Engineer: What is the target?

Analyst: A protein containing a metallo-beta-lactamase domain. Its binding site combines a largely hydrophobic helical surface with neighbouring loops rich in polar residues.

Engineer: The target sequence is: MENIYRIEVPLPDNPLKSLNSYLITGKERNLLIDTGFNREECLRAIQEAFEEVNASLSDTDFFITHLHADHSGLVAKLAGDDSKVYCSPADGALVNLLHDPDYWDEMMELFGRHGMPEPEEDVHKGEHPGRKFNGRKNIDFAFVQDGDVISVGDYRFRCIMTPGHTPGHICLYDEEKQILFSGDHILGDITPVISISQAAEMVCHGRSGSPYASPAGRGIAVR

Our starting 65-residue minibinder is: SPLTPEERRGLQEDLAKFRQARAHGMLELNAERASLTPDYDYIRFMETFVRRNEIAIAGVEAQLA

Computed backbone of the complex, before any changes:
């Protein structure tokens, strides 16, 4: 798979596991599919991968498959002024809310006005979870819908809305090259994309040891 | 003592915020529980956050009754 690089982004507190983000390089622009938690080690992994590939973050657009902080957490730090950040409207709105430390401060003040003091466990010793796991500013998303196409290099990805894991989860599918970026939609379980028919259901049940083969002839799912 | 119109409006506004916060918290919590890589500290935080919103909702509903 030319011009597709898998970046192993560390998962804090679980050094035996990682998240995959995918860098797709084009002649003029790149696309990074997902990021990582807003943690130094995750940021460093992405920056080192860009240096190794000789790609520039300033020439890079971003695609967020879903709202979770381990996929969306670094996009505010990585995106340049000219970068597009693609996301579904449903997940993008939640990302902006959960990334906003003012939201968490407002909720704590609101609880206080109703006689509900802050929890005795100020999580992580004086750090609000919103600040710990999320960036500090709203993201001006380029919203996408089911069927929209994102092109980078020789790849043409069709957005496939796959609600379930999150309300606005999206997969990217290049039909010509038969490549699917599934985010957290296809993780060894039966999915709507794979389990559309009885034949697809039968193949999904029998393929727990081969997560990247598509039984419906849709090509290779990239992990 | 009965609520003034201003106090009632303020409680209704707060109730809407608690309900929205609970709904968003439940979405985030359900998604994290289904993750292959759950952050259990985050789950505990979100469980507490949802529960606090539920308590606040019940309290405000009682005041508005």
């Amino acid at each position: 798979m030319e011009n597709i690089y898998r970046i192993e982004v560390p998962l804090p507190d679980n050094p035996l596991k990682s998240l995959n983000s995918y860098l797709i390089t084009g002649k003029e622009r790149n696309l990074l599919i997902d990021t990582g938690f807003n943690r130094e080690e995750c940021l460093r992994a992405i920056q080192e991968a860009f240096e190794e590939v000789n790609a520039s973050l300033s020439d890079t657009d971003f695609f967020i498959t879903h709202l979770h902080a381990d996929h969306s957490g670094l996009v505010a730090k990585l995106a340049g002024d000219d970068s597009k950040v693609y996301c579904s409207p449903a997940d993008g709105a939640l990302v902006n809310l959960l990334h906003d430390p003012d939201y968490w401060d407002e909720m704590m003040e609101l609880f206080g006005r109703h006689g509900m003091p802050e929890p005795e466990e100020d999580v992580h010793k004086g750090e609000h979870p919103g600040r710990k796991f999320n960036g500090r500013k709203n993201i001006d998303f380029a919203f996408v819908q089911d069927g929209d196409v994102i092109s980078v290099g020789d790849y043409r990805f069709r957005c496939i809305m796959t609600p379930g894991h999150t309300p606005g989860h999206i997969c990217l599918y290049d039909e010509e090259k038969q490549i699917l970026f599934s985010g957290d939609h296809i993780l060894g379980d039966i999915t709507p994309v794979i389990s559309i028919s009885q034949a697809a259901e039968m193949v999904c049940h029998g393929r727990s040891g081969s997560p990247y083969a598509s039984p419906a002839g849709r090509g290779i799912a990239v992990r | 003592s009965p609520l003034t119109p201003e106090e009632r409006r303020g409680l209704q506004e707060d109730l809407a915020k608690f309900r929205q916060a609970r709904a968003h918290g439940m979405l985030e919590l359900n998604a994290e529980r289904a993750s292959l890589t759950p952050d259990y500290d985050y789950i505990r935080f979100m469980e507490t956050f949802v529960r606090r919103n539920e308590i606040a909702i019940a309290g405000v509903e009682a005041q508005l009754a």

Analyst: Two binder helices and their connecting loop meet the site. All structures and binding outcomes here are computed, not measured.

Engineer: How is binding affected by L to Y at position 36?

Analyst: It isn't, really, in the prediction. This loop leucine only grazes target K17, and tyrosine finds no stable partner as the binder repositions. We keep the starting design.

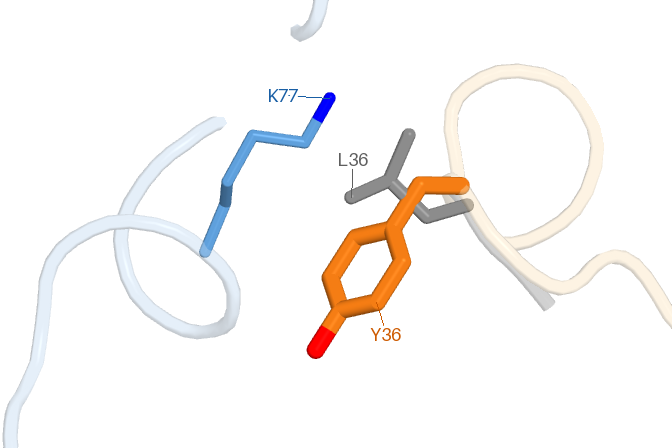
L to Y at position 36 near target K77, with the old binder overlaid on the new pose, the old side chain gray, the new orange and target residues blue. Here and below, any dashes link polar atoms that lie close in one sampled model; the discussion ignores those that don't recur across predictions.

Engineer: Rate S to D at position 35: helps, hurts, or neutral?

Analyst: Neutral, as modelled. The loop serine brushes target H165, while aspartate hydrogen-bonds to target N38. The binder moves, and its gains and losses elsewhere may cancel. Serine stays.

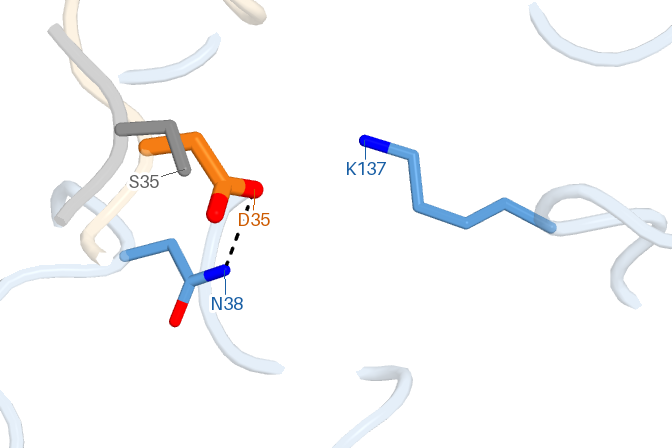
S to D at position 35 near target N38 and K137, with the old binder overlaid on the new pose.

Engineer: How would you characterise the impact of Y to W at position 42 on the bound state?

Analyst: It is predicted to be stabilised. In the second helix, tyrosine rests against target F133; tryptophan also reaches W104 and P129, probably because its larger ring covers more hydrophobic surface. Binder A31 gains a backbone hydrogen bond to target H68 too. This variant becomes the current lead.

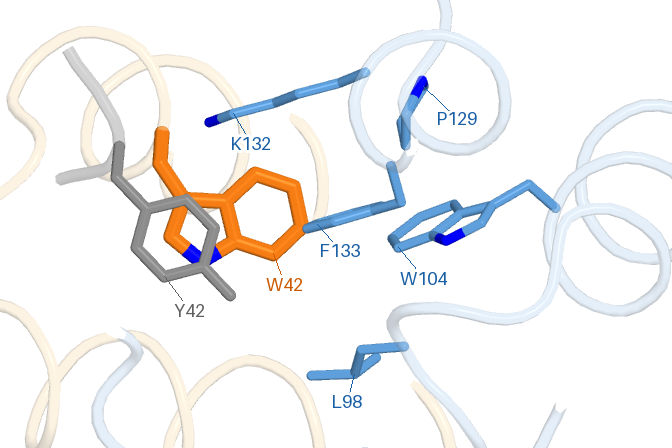
Y to W at position 42, with target W104, P129 and F133.

Engineer: What does N to F at position 53 do to affinity?

Analyst: Lowers it sharply, in the prediction. Asparagine touches target F111, and phenylalanine adds W104 and M107. But the binder shifts, losing contacts with target H68 and L98. The ring may win its local contacts by displacing the rest of the interface.

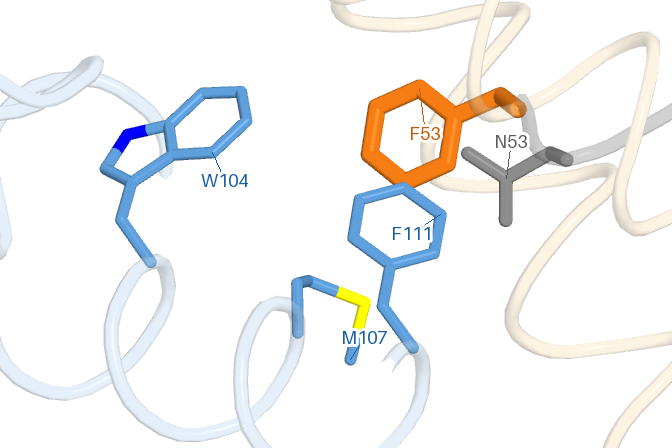
N to F at position 53, with target W104, M107 and F111.

Engineer: How is binding affected by L to Y at position 36, now with W42 present?

Analyst: Positively, the model predicts. In the current lead, leucine already lies against target D184. Tyrosine keeps that contact, adds H165 and hydrogen-bonds to the D184 backbone, though binder W42 leaves target F133. Unlike before, the loop seems placed to use a polar aromatic side chain. The current lead now carries W42 and Y36.

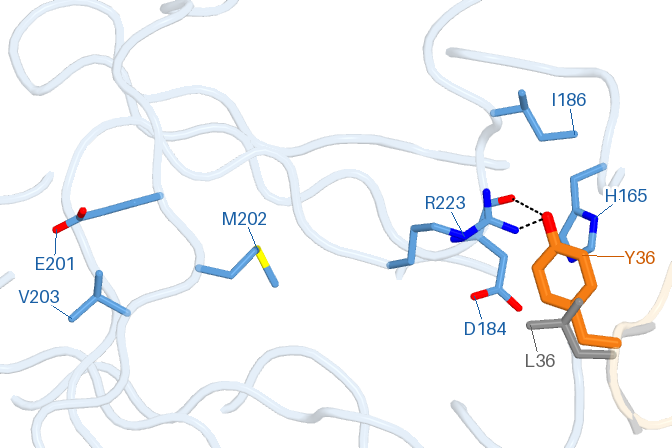
L to Y at position 36, with target H165, D184 and I186.

Engineer: Does S to Q at position 35 help, hurt, or neither?

Analyst: It is predicted to hurt badly. Both residues touch target H68, but the neighbours suffer: binder A34 loses its backbone hydrogen bond to target H165, Y36 its packing against target D184, and T37 its contact with target L11. The longer side chain may unsettle the loop.

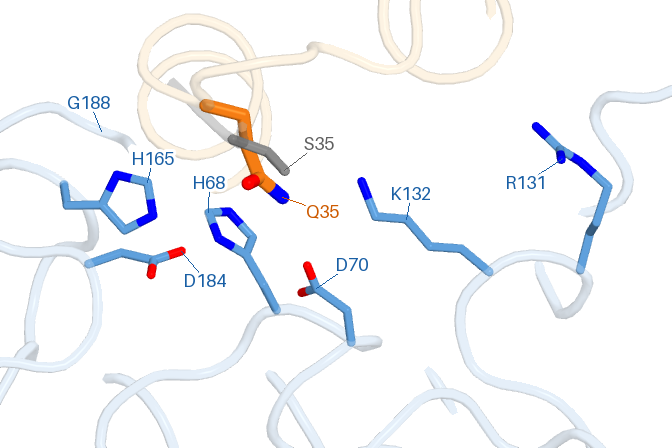
S to Q at position 35, with target H68, H165 and D184.

Engineer: What is the impact of A to L at position 21 on the bound state?

Analyst: The modelled state is strongly destabilised. Alanine in the first helix sits against target M107; with leucine, no reliable binding arrangement emerges. Lack of room is a plausible cause, but there are no new contacts to check.

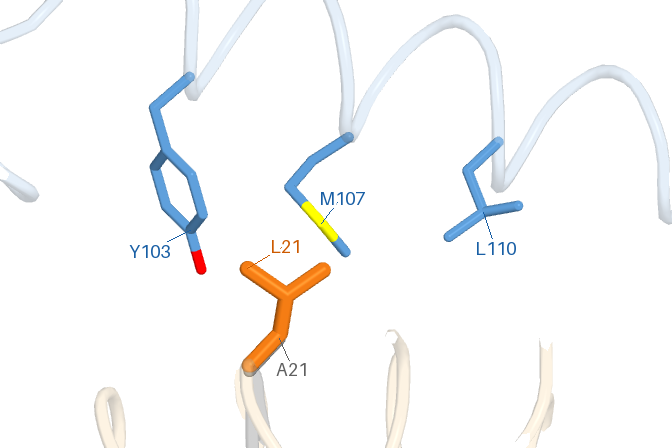
A to L at position 21, overlaid on the earlier design's pose, with target Y103, M107 and L110.

Engineer: What does F to S at position 45 do to affinity?

Analyst: Predicted affinity falls steeply. Phenylalanine lies against target W104 and H128. Serine instead touches P129 and hydrogen-bonds to the E127 backbone, and the binder shifts. A small polar group apparently cannot replace the ring's packing.

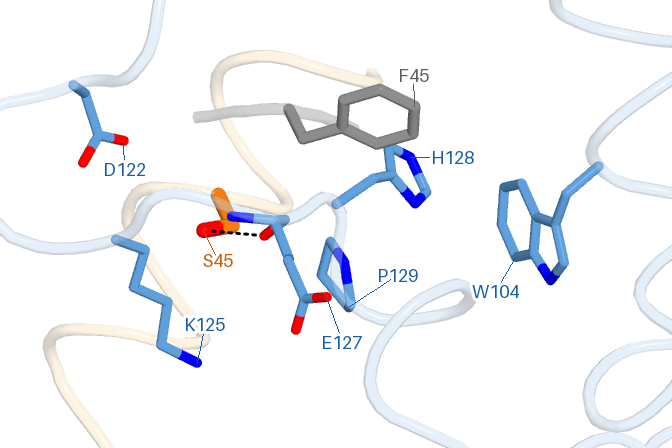
F to S at position 45, with target W104, E127, H128 and P129.

Engineer: How is binding affected by E to Q at position 32?

Analyst: Very negatively, in the prediction. Both side chains only skim target H68, yet the binder's A34 hydrogen bond to target H165 and S35 contact with H68 disappear. The lost charge might matter, but the direct contacts don't explain the drop.

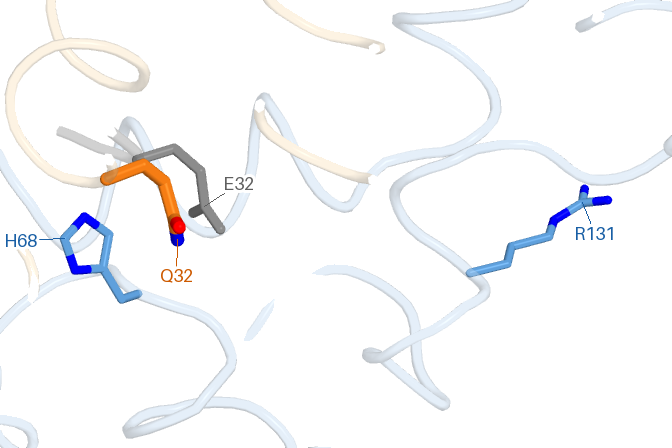
E to Q at position 32, with target H68 and R131.

Engineer: Rate E to Y at position 32.

Analyst: It hurts greatly, as computed. Glutamate's light touch on target H68 becomes an equally faint one on F37 and A69. The same A34 and S35 contacts go, along with binder Y36's packing against target D184. This position may help seat the adjacent loop.

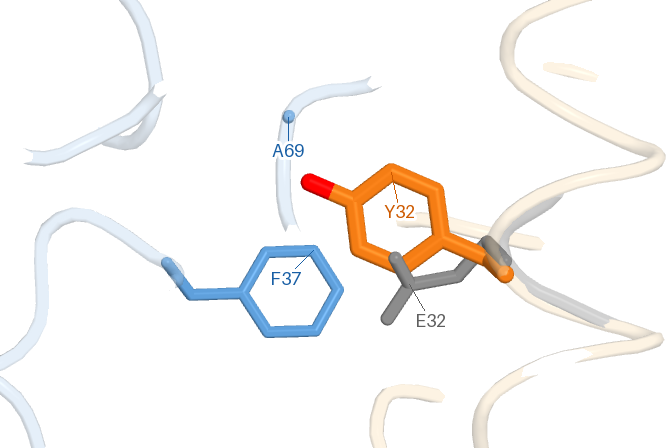
E to Y at position 32 near target F37 and A69, with the old binder overlaid on the new pose.

Engineer: How would you characterise the bound state after D to Y at position 14?

Analyst: Severely destabilised, by prediction. Aspartate lies against target L110, forms a salt bridge with R113 and hydrogen-bonds to H114. Tyrosine gives no dependable placement of the binder, plausibly because a bulky neutral ring cannot reproduce that polar anchor.

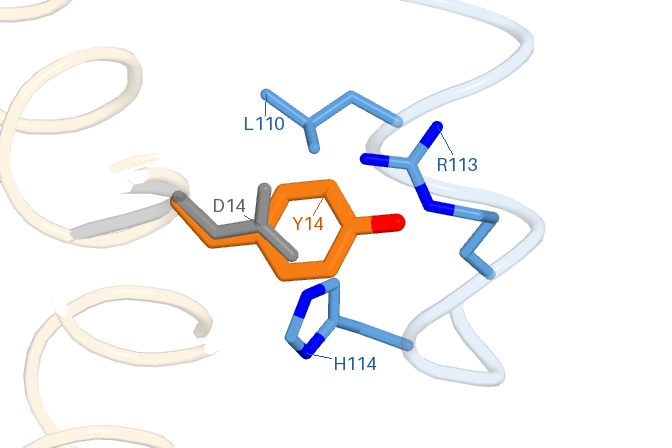
D to Y at position 14, overlaid on the earlier design's pose, with target L110, R113 and H114.

Engineer: What does F to I at position 18 do to affinity?

Analyst: Lowers it, the model predicts. Phenylalanine nestles among target M107, L110, F111 and H114, while isoleucine retains only L110. Hydrophobicity alone seems insufficient without the ring's reach.

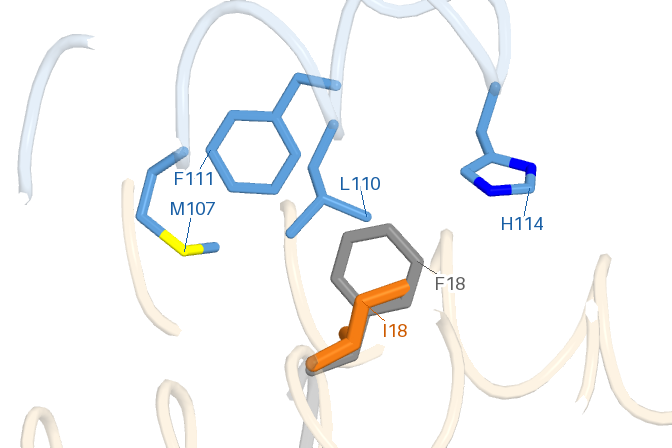
F to I at position 18, with target M107, L110, F111 and H114.

Engineer: How is binding affected by E to D at position 32?

Analyst: Negatively, as modelled. Glutamate grazes target H68, and aspartate grazes L67 and H68, which explains little. The decline is milder than with glutamine or tyrosine, suggesting that both charge and length matter.

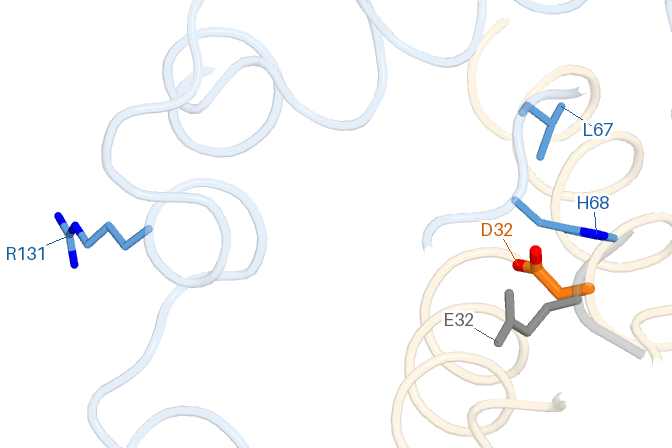
E to D at position 32, with target L67, H68 and R131.

Engineer: Rate Y to K at position 36.

Analyst: It hurts, in the prediction. Lysine forms a salt bridge with target D184 but gives up tyrosine's H165 contact and hydrogen bond to the D184 backbone. Binder A34 also loses its bond to H165. Pairing charges apparently doesn't repay those losses.

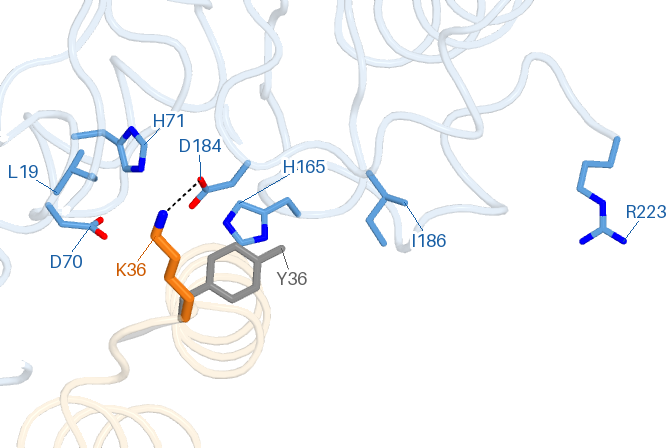
Y to K at position 36, with target H165, D184 and I186.

Engineer: What is the impact of A to L at position 31 on the bound state?

Analyst: A large destabilisation is predicted. Alanine touches target T166, and its backbone hydrogen-bonds to H68. Leucine keeps that bond and trades T166 for L67 and P167, but binder A34's bond to target H165 breaks. The bulk may keep the helix end from settling closely.

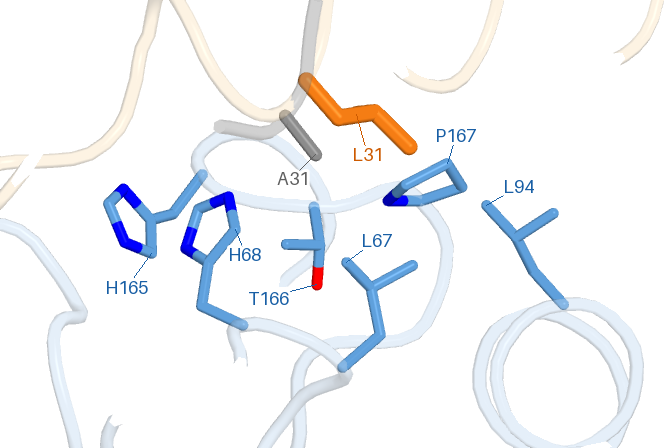
A to L at position 31, with target L67, H68, T166 and P167.

Engineer: What does L to V at position 27 do to affinity?

Analyst: Expected affinity drops. Leucine rests against target P167, and valine touches both P167 and L94, so the contacts don't account for it. Valine's weaker preference for helices could contribute.

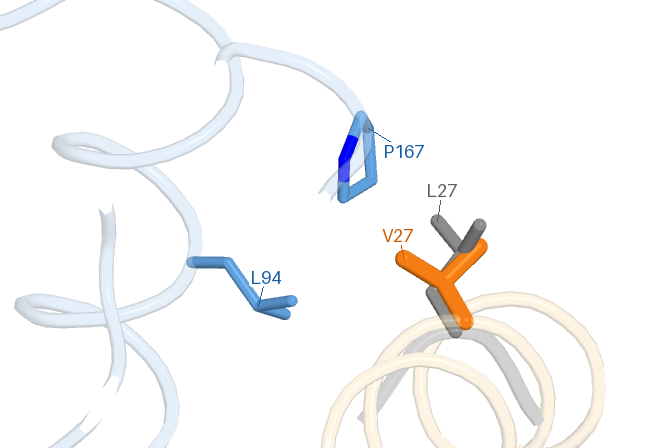
L to V at position 27, with target L94 and P167.

Engineer: How is binding affected by D to Q at position 39?

Analyst: Hardly at all, as computed. The loop aspartate's salt bridge with target R131 gives way to a hydrogen bond with K132 and contact with F37. These may offset both that loss and the loss of binder A34's bond to target H165. The current lead keeps aspartate.

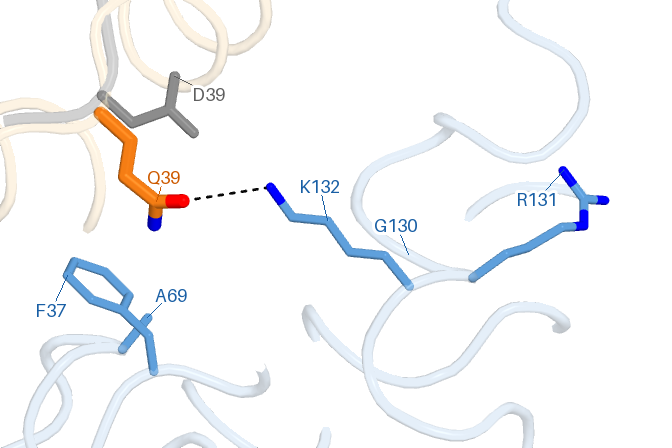
D to Q at position 39, with target F37, R131 and K132.

Engineer: Rate A to M at position 31.

Analyst: It is predicted to hurt badly. Alanine's contacts with target H68 and T166 go, and methionine merely brushes A69 and R136. The binder moves, loosening its loop from target H68, H165 and D184. As with leucine, size looks like the problem.

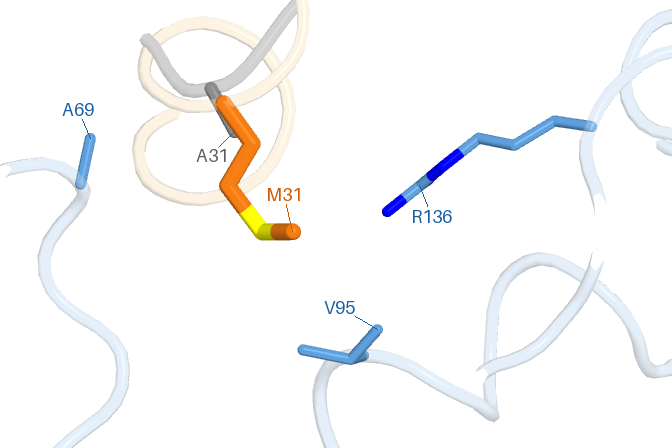
A to M at position 31 near target A69 and R136, with the old binder overlaid on the new pose.

Engineer: Which design comes out best overall?

Analyst: The one carrying just Y to W at position 42 and L to Y at position 36. It is predicted to bind far better than the start, with a confidently modelled interface. W42 ends up against target H128 and G130.

Its sequence is: SPLTPEERRGLQEDLAKFRQARAHGMLELNAERASYTPDYDWIRFMETFVRRNEIAIAGVEAQLA

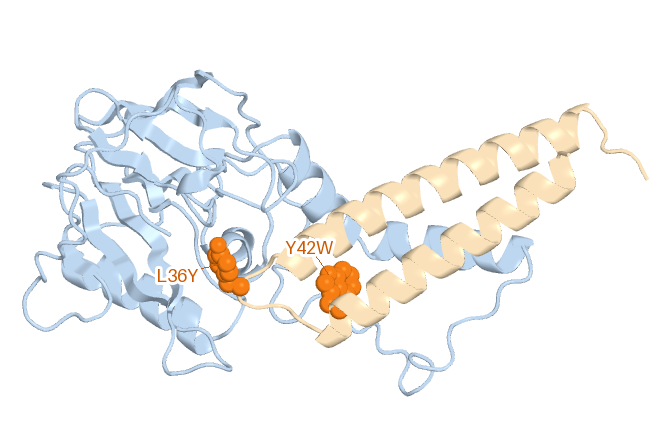
The final complex, with the target pale blue, the binder pale orange and side chains differing from the start as orange spheres.

Engineer: So what does this target want from a binder?

Analyst: The predictions favor aromatic rings at binder positions 18 and 45, against the target surface running from W104 to H114, and aspartate at 14 beside target R113 and H114. Binder F49 and R52 also meet the target around F111, though neither is varied here. Near the target's loops, they favor tryptophan at 42 and, alongside it, tyrosine at 36, reaching target H165 and D184.

They also favor keeping the binder's small A21, A31 and S35, along with L27, E32 and N53, while position 39 accepts aspartate or glutamine. Avoid shrinking the aromatic anchors or adding bulk at 21, 31, 35 or 53, and judge any new contact by what it costs the rest of the interface.